# Nanobody design against a molybdopterin synthase sulfur carrier subunit

The target is the molybdopterin synthase sulfur carrier subunit from a Vulcanimicrobiota bacterium.

Target sequence: MRRISSDEAHGFPPDVWYMLEPNMKVTVRFFASHREATGCASYGADVPHGACAADVLSQLCETFPRLQPLAHNAAFAINQTQVAPASPLHDGDELAVLPPMAGG

Starting nanobody (VHH), numbered sequentially along the chain: QVQLVESGGALVQPGGSLRLSCAASGFTIKVLKVRWYRQAPGKEREWVAGMRNILGVTSYEDSVKGRFTISRDDARNTVYLQMNSLKPEDTAVYYCNVRLERDYWGQGTQVTVSS

The predicted pose of the binder on its target:
Amino acid sequence: MRRISSDEAHGFPPDVWYMLEPNMKVTVRFFASHREATGCASYGADVPHGACAADVLSQLCETFPRLQPLAHNAAFAINQTQVAPASPLHDGDELAVLPPMAGG
Amino acid sequence: QVQLVESGGALVQPGGSLRLSCAASGFTIKVLKVRWYRQAPGKEREWVAGMRNILGVTSYEDSVKGRFTISRDDARNTVYLQMNSLKPEDTAVYYCNVRLERDYWGQGTQVTVSS
């Protein structure tokens, strides 16, 4: 069994019993100012199992720093259905990051 | 220029309280994972608490759970660590951390719990 370095624990101490946690793959879609900030319309993301839409956005802000000023009020859709930021993702899902949907 | 500045560390008696601040500049702290760490003399830096997304989801190391509370003031771009019921074993330099293209750390703030 190959040991994983403590640097890959992402700032949390590893347990005595460590194991590879499976990642899941999510296709992220960007529109409007989010597309401009990332330079792409579509991005394949590897995220930890159990991540919600808000978690994926936080990871994207690490990858695309220009996304940061736009992220705090983003709206989300998973597989073309609008969802709350706490909504969980599953492997193979498509996550759209949308501008805020203010009434007007 | 990404910067983090911790403050609020002090000498306090056991059972006392302190609030630490981590003021951020050069990025929007709300959208990132923000973590508090501490390092006691002669020990490795250890994770204490974190806030991981725009929803403000928090997590705590077991020994501080119920005593420490992480919170965020988005208007001031600042994260706080409220520390209650302090014990001598909480004595350490406390650091805040964010991860962007690399890990960024503040300079640390000293907390000393002593009778």

All structures and the effect of each swap are inferred from computer predictions, not measured.

## In and around CDR1, CDR2 and CDR3

Trial 1 makes N53S and I54M in CDR2 and comes out behind in the prediction. The starting nanobody therefore remains the template, the best design so far, on which each trial is built and against which it is judged. The swaps shorten a polar side chain and replace a branched hydrophobic one with a flexible chain. Neither version can be placed reliably on the target, so contacts cannot explain the difference.

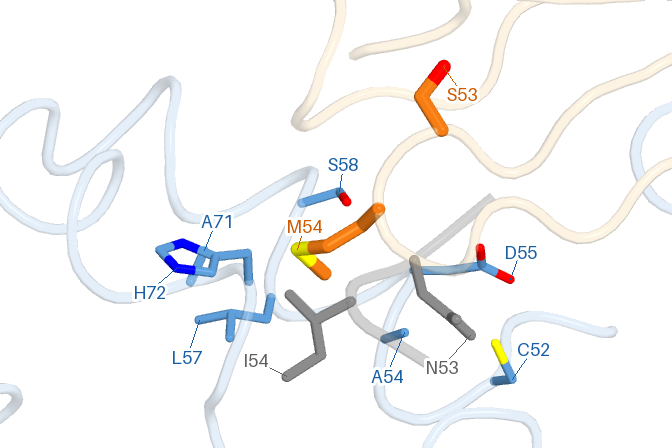
N53S and I54M near target Ala54, Asp55, Leu57 and Ser58, with old side chains in gray, new ones in orange and target residues in blue. In every panel, a dashed line is a polar contact in that particular model; a bond that most other predictions lack is treated as absent in the text.

Trial 2, K30F in CDR1, is predicted to impair binding. An aromatic ring replaces a positive charge, but the binder's position remains uncertain, and the template keeps Lys30.

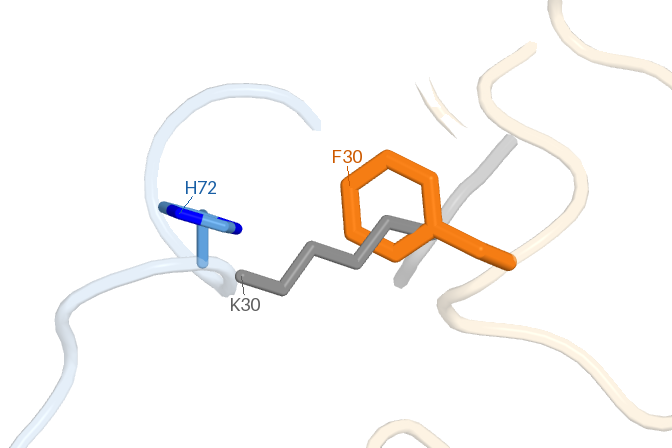
K30F beside target His72.

Trial 3 pairs S59T in CDR2 with L100K in CDR3, and predicted binding is reduced. One swap adds a methyl group and the other puts a charge on a hydrophobic position. No dependable pose emerges, and both are dropped.

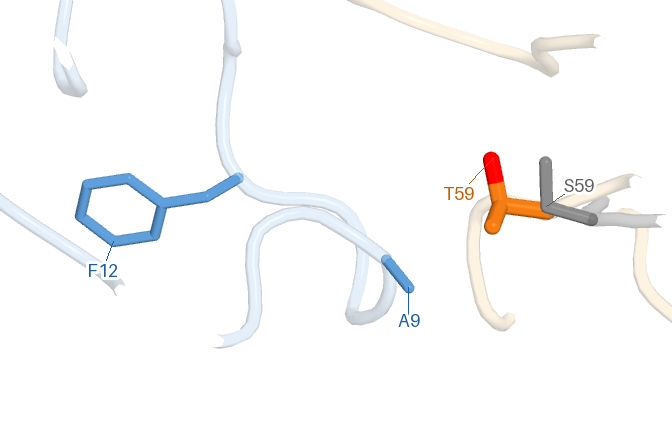
S59T with target Ala9 and Phe12.

Trial 4 combines K30F with N53S and is predicted to diminish binding. The ring in CDR1 and the smaller side chain in CDR2 still leave the binder without a clear site, so the template stands.

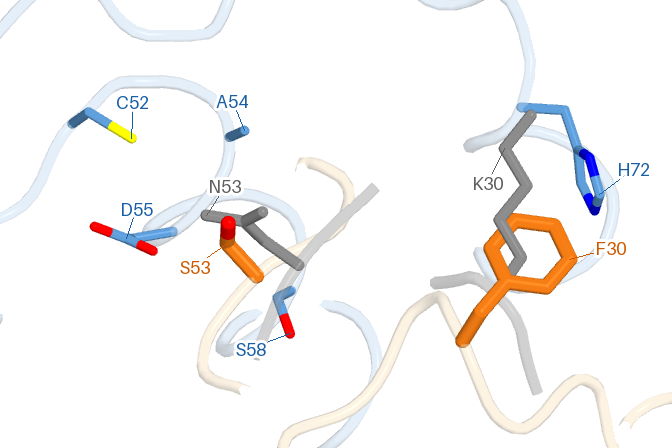
K30F and N53S with target Ala54, Asp55, Ser58 and His72.

Trial 5 introduces F27W in CDR1 and R99D in CDR3, and the pair comes out behind in the prediction. It enlarges an aromatic side chain and reverses a charge. There are no trustworthy contacts to interpret, and neither swap is kept.

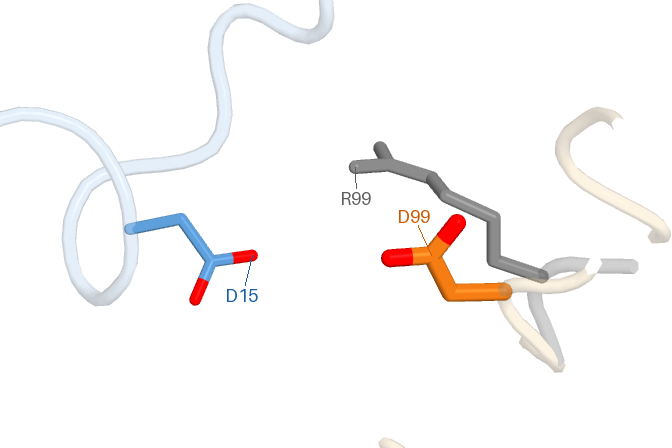
R99D near target Asp15, with the old binder laid onto the new pose.

With T28D in CDR1 and N53S in CDR2, trial 6 shows reduced predicted binding. The placement is again uncertain, and the template is unchanged. Every variant carrying binder Ser53 has lost so far, but always alongside another swap, here an added negative charge, so the serine cannot be blamed alone.

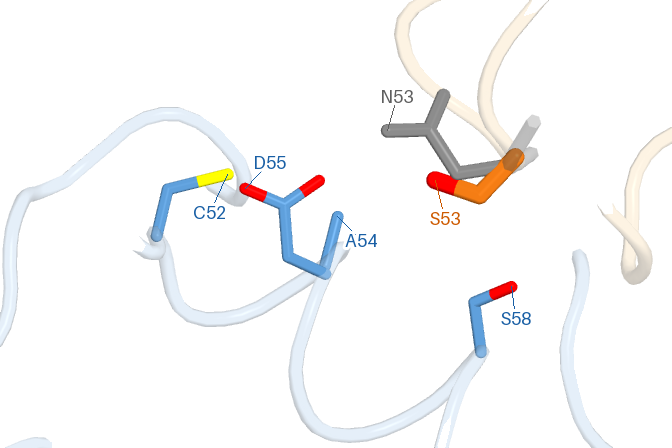
N53S with target Cys52, Ala54, Asp55 and Ser58.

Trial 7 makes R99K and L100A in CDR3 and is predicted to boost binding greatly. The binder now settles into a well-defined pose. Its Lys99 lies against target Glu62 and forms a salt bridge with it, while its Ala100 just grazes the same glutamate. Both side chains are smaller than those they replace, which may let the loop approach the target helix while keeping a positive charge near the acid. Their contributions cannot be separated here, and both enter the template.

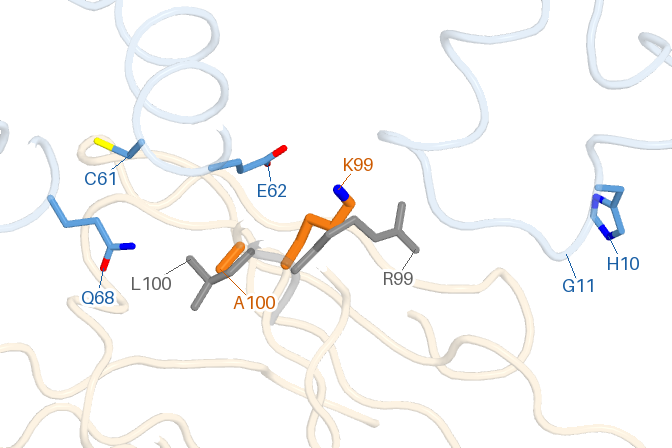
R99K and L100A with target His10, Cys61, Glu62 and Gln68.

## The loops along the target's helices

Trial 8, with L32P in CDR1 and E101D in CDR3, comes out far behind in the prediction. In the template, binder Leu32 rests against target Cys61, Glu62 and Gln68, and binder Glu101 shares a backbone-to-backbone hydrogen bond with target Glu62. Neither replacement holds a consistent contact.

The pose also shifts. Binder Thr28 loses its hydrogen bond and packing with target Gln68, and binder Lys30 leaves target His72, while binder Ile54 picks up contacts with target Ser58 and Ala71. Proline restricts the backbone and may distort CDR1, though the shorter acid in CDR3 could also contribute. Both swaps are discarded.

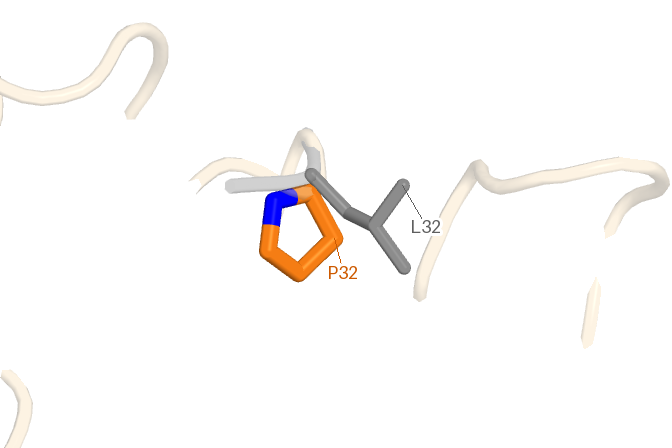
L32P, with the old binder laid onto the new pose and no target residue near enough to draw.

In trial 9, T28I and A100L are predicted to impair binding. Binder Ile28 keeps the threonine's backbone hydrogen bond and packing with target Gln68 and also reaches target Pro69. Binder Leu100 only brushes target Cys61, Glu62 and Gln68, despite its greater size. Elsewhere, binder Val31 gains contact with target His72, but binder Leu32 comes away from target Gln68. Target Glu62 also loses its salt bridge with binder Lys33 and its packing with binder Lys99. These losses may outweigh the added hydrophobic contact, and the template keeps Thr28 and Ala100.

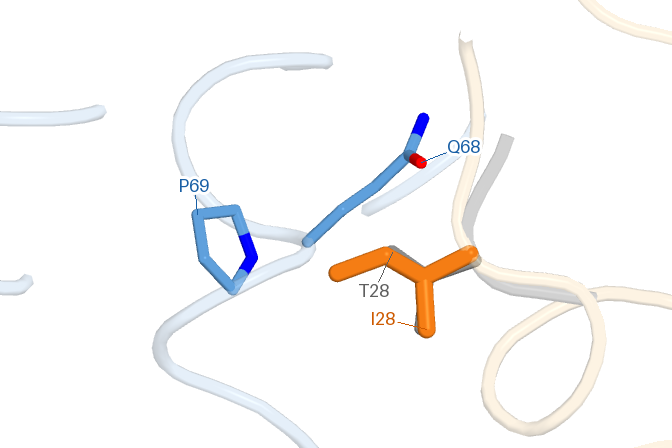
T28I beside target Gln68 and Pro69.

Trial 10 brings together I54M in CDR2 and E101G in CDR3, and predicted binding is improved. Binder Ile54 sits against target Ala54 and Pro85, whereas the longer methionine meets target Ala54 and Phe76. Binder Gly101 retains the main-chain hydrogen bond to target Glu62, which needs no side chain.

The contacts around target Glu62 rearrange. Its salt bridge with binder Lys33 gives way to one with binder Arg35, and Lys33 lies against it in place of binder Leu32. Target His72 trades binder Lys30 for binder Val31. Methionine may fit the hydrophobic patch better, and removing an acid near target Glu62 may ease repulsion, but neither effect is isolated. Both swaps join the template.

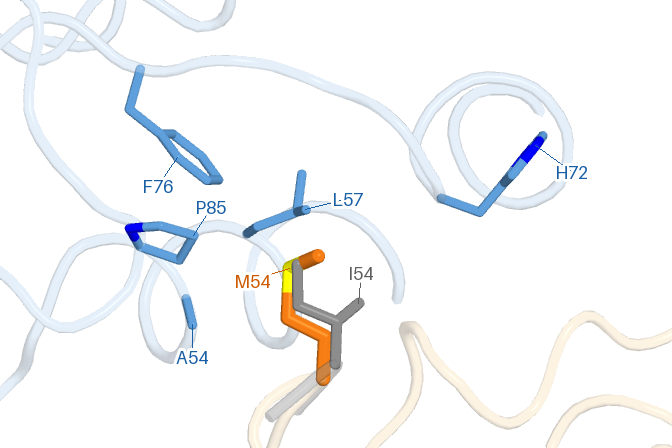
I54M among target Ala54, Leu57, His72, Phe76 and Pro85.

Trial 11 makes F27Y and L32F in CDR1 and is predicted to diminish binding sharply. The template's Phe27 only skims target Gln68, while its Leu32 fits against target Cys61 and Gln68. The variant has no reliable placement. A rigid ring may be too bulky for the leucine's space, although the added hydroxyl at binder position 27 could also matter. The template stands.

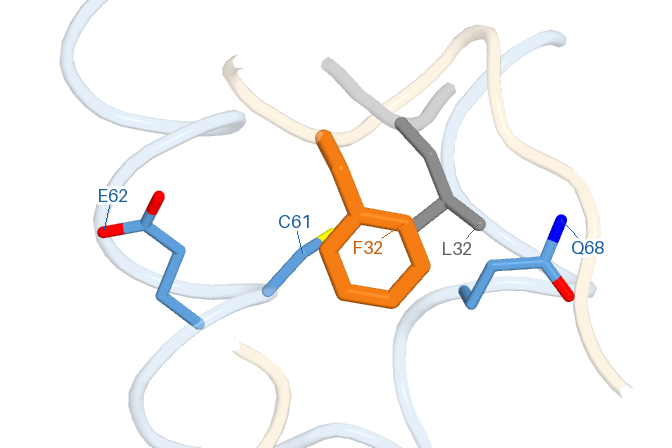
L32F with target Cys61, Glu62 and Gln68.

Trial 12 is the single swap M54K, which comes out far behind in the prediction. Binder Met54 touches the nonpolar target residues Ala54 and Phe76, and with lysine there the binder no longer takes a definite pose. The two side chains are similar in length and flexibility, so the likely cause is the cost of bringing a charge into a hydrophobic patch. The methionine stays.

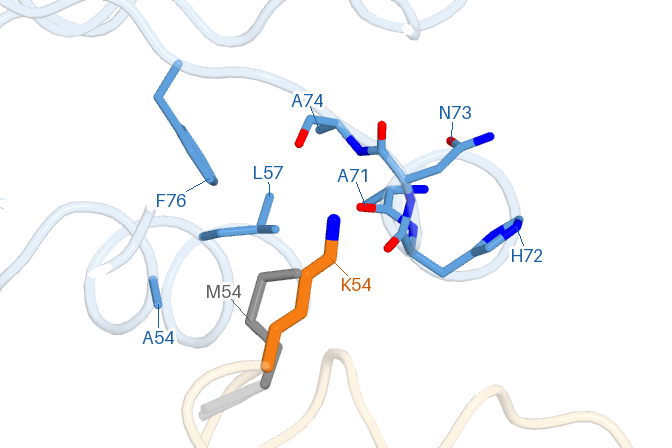
M54K laid onto the earlier design's pose, near target Ala54, Leu57, Ala71 and Phe76.

For trial 13, K99V in CDR3, predicted binding is essentially unchanged. Valine lies against target Glu62 as the lysine does and adds contact with target His10. This suggests that a positive charge at binder position 99 is dispensable in this template, perhaps because binder Arg35 already pairs with the glutamate. With no clear gain, the template keeps Lys99.

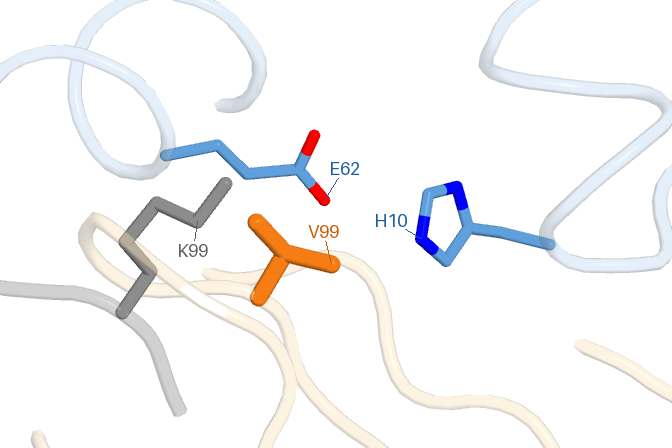
K99V with target His10 and Glu62.

Trial 14 puts V31H and L32G into CDR1, and predicted binding is greatly reduced. The template's Val31 hydrogen-bonds through its backbone to target Ser58 and nestles among target Cys61, Gln68, Ala71 and His72. Binder Leu32 adds to the contact with target Cys61 and Gln68. The variant cannot be placed with confidence. Histidine may be too large and polar for the valine's niche, while glycine removes a packing side chain and loosens the loop. Neither is carried forward.

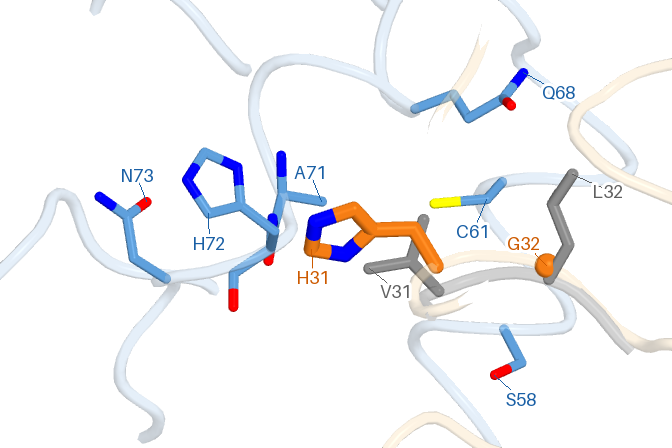
V31H and L32G laid onto the earlier design's pose, with target Ser58, Cys61, Gln68, Ala71 and His72.

In trial 15, K30S and N53R are predicted to impair binding severely. Binder Lys30 makes only glancing contact with target His72, but binder Asn53 rests on target Ala54 and hydrogen-bonds to target Asp55. After the swaps the pose becomes uncertain. Arginine could in principle pair with the aspartate, yet it may be too long for a spot that asparagine already reaches. The loss of the lysine may also contribute, and both swaps are dropped.

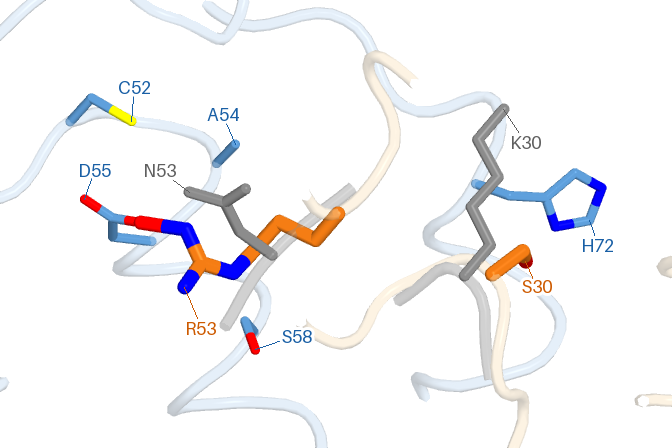
K30S and N53R with target Ala54, Asp55, Ser58 and His72.

Trial 16, F27S with V31N, comes out far behind in the prediction. The variant has no settled pose and is set aside. Serine removes a ring that hardly meets target Gln68 but may support the shape of CDR1. Asparagine puts a polar amide where valine contacts target Cys61, Gln68, Ala71 and His72. Together with trial 14, this points to a preference for a small hydrophobic residue at binder position 31, although neither trial changes it alone.

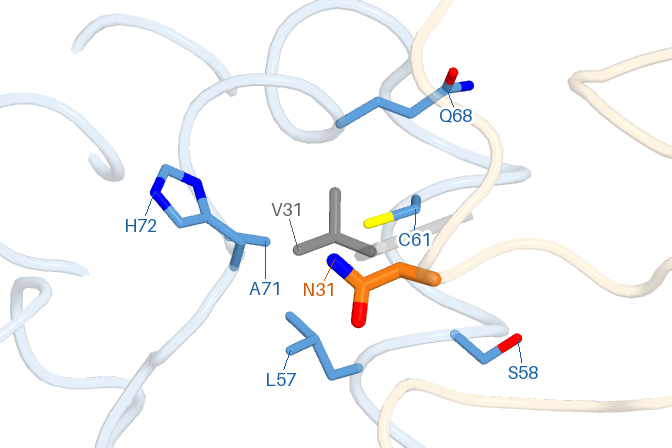
V31N among target Ser58, Cys61, Gln68, Ala71 and His72.

## Side chains facing target Glu62

Trial 17 makes K99Y in CDR3 and is predicted to diminish binding. Tyrosine contacts target Glu62 just as lysine does, so the differences appear elsewhere. Binder Arg35 loses its salt bridge to that glutamate, and binder Arg52 loses its backbone hydrogen bond to target Ser58. In exchange, binder Lys33 regains its salt bridge with target Glu62, and binder Lys30 returns to target His72. Since uncharged valine is tolerated here, the ring's bulk is a likelier cause than the missing charge. Lys99 remains in the template.

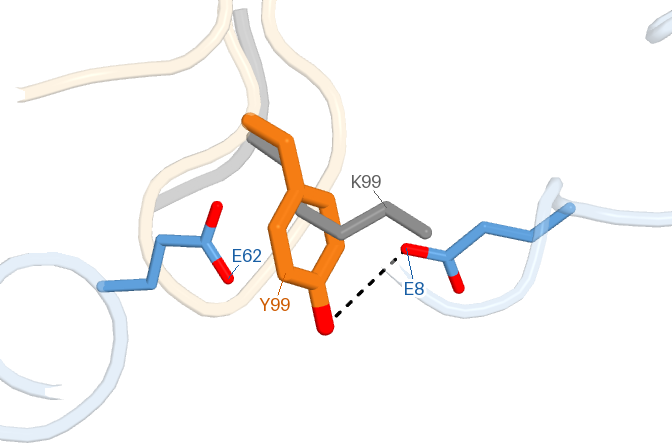
K99Y near target Glu8 and Glu62, with the old binder laid onto the new pose.

Trial 18 makes K33R in CDR1 and is predicted to improve binding. The lysine lies against target Glu62 alone. Arginine keeps that contact, extends to target Gln59 and hydrogen-bonds to the backbone of target Asp55. The charge is the same, so the gain probably comes from the longer reach and extra hydrogen-bond donors of the guanidinium group. The swap is kept.

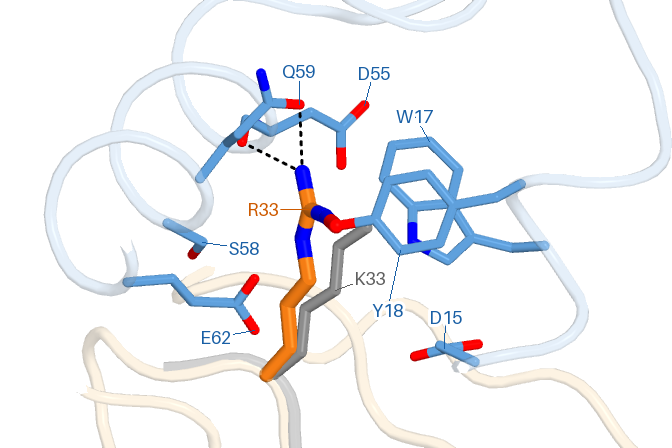
K33R near target Asp55, Ser58, Gln59 and Glu62, with the old binder laid onto the new pose.

## The whole interface

The best design overall is that of trial 18, which carries K33R, I54M, R99K, L100A and E101G. It comes out far ahead of the starting nanobody in the prediction, and its interface is modelled with confidence.

Final sequence: QVQLVESGGALVQPGGSLRLSCAASGFTIKVLRVRWYRQAPGKEREWVAGMRNMLGVTSYEDSVKGRFTISRDDARNTVYLQMNSLKPEDTAVYYCNVKAGRDYWGQGTQVTVSS

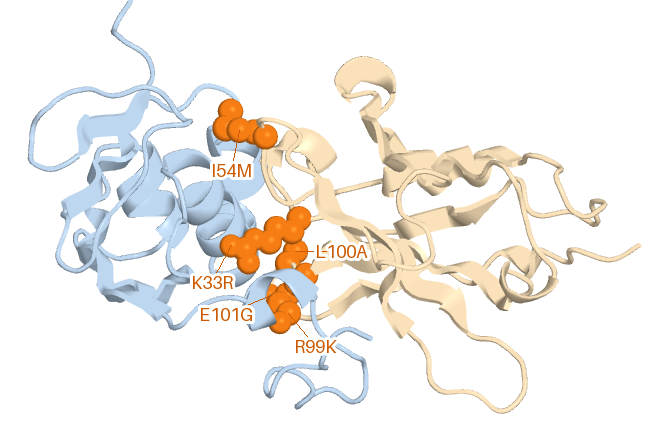
The final complex, with the target in pale blue, the binder in pale orange and the side chains that differ from the start as orange spheres.

The predictions favor a binder that lays CDR1 along the target's helices. Aliphatic side chains suit binder positions 31 and 32, where valine and leucine cover target Cys61 and Gln68, and the valine also reaches target Ala71 and His72. Binder Thr28 adds a backbone hydrogen bond to target Gln68. Arginine suits the acidic surface alongside: binder Arg33 spans target Asp55, Gln59 and Glu62, binder Arg35 forms salt bridges with target Asp15 and Glu62, and binder Arg52 pairs with target Asp55.

In the rest of CDR2, the favored design has the short polar Asn53 bonded to target Asp55, followed by hydrophobic Met54 and Leu55. Both of the latter rest on target Ala54, and the leucine extends to target Pro85 and Ala86. From the binder's framework, Tyr37 meets target Pro13. In CDR3, the predictions favor modest bulk near target Glu62: lysine or valine at binder position 99, alanine at 100, and glycine at 101, where the backbone makes the hydrogen bond.

The clearest things to avoid, each shown by a single swap, are a charged lysine at binder position 54 and a bulky tyrosine at 99. Paired swaps argue, less directly, against polar residues at binder position 31, proline, glycine or phenylalanine at 32, and arginine at 53.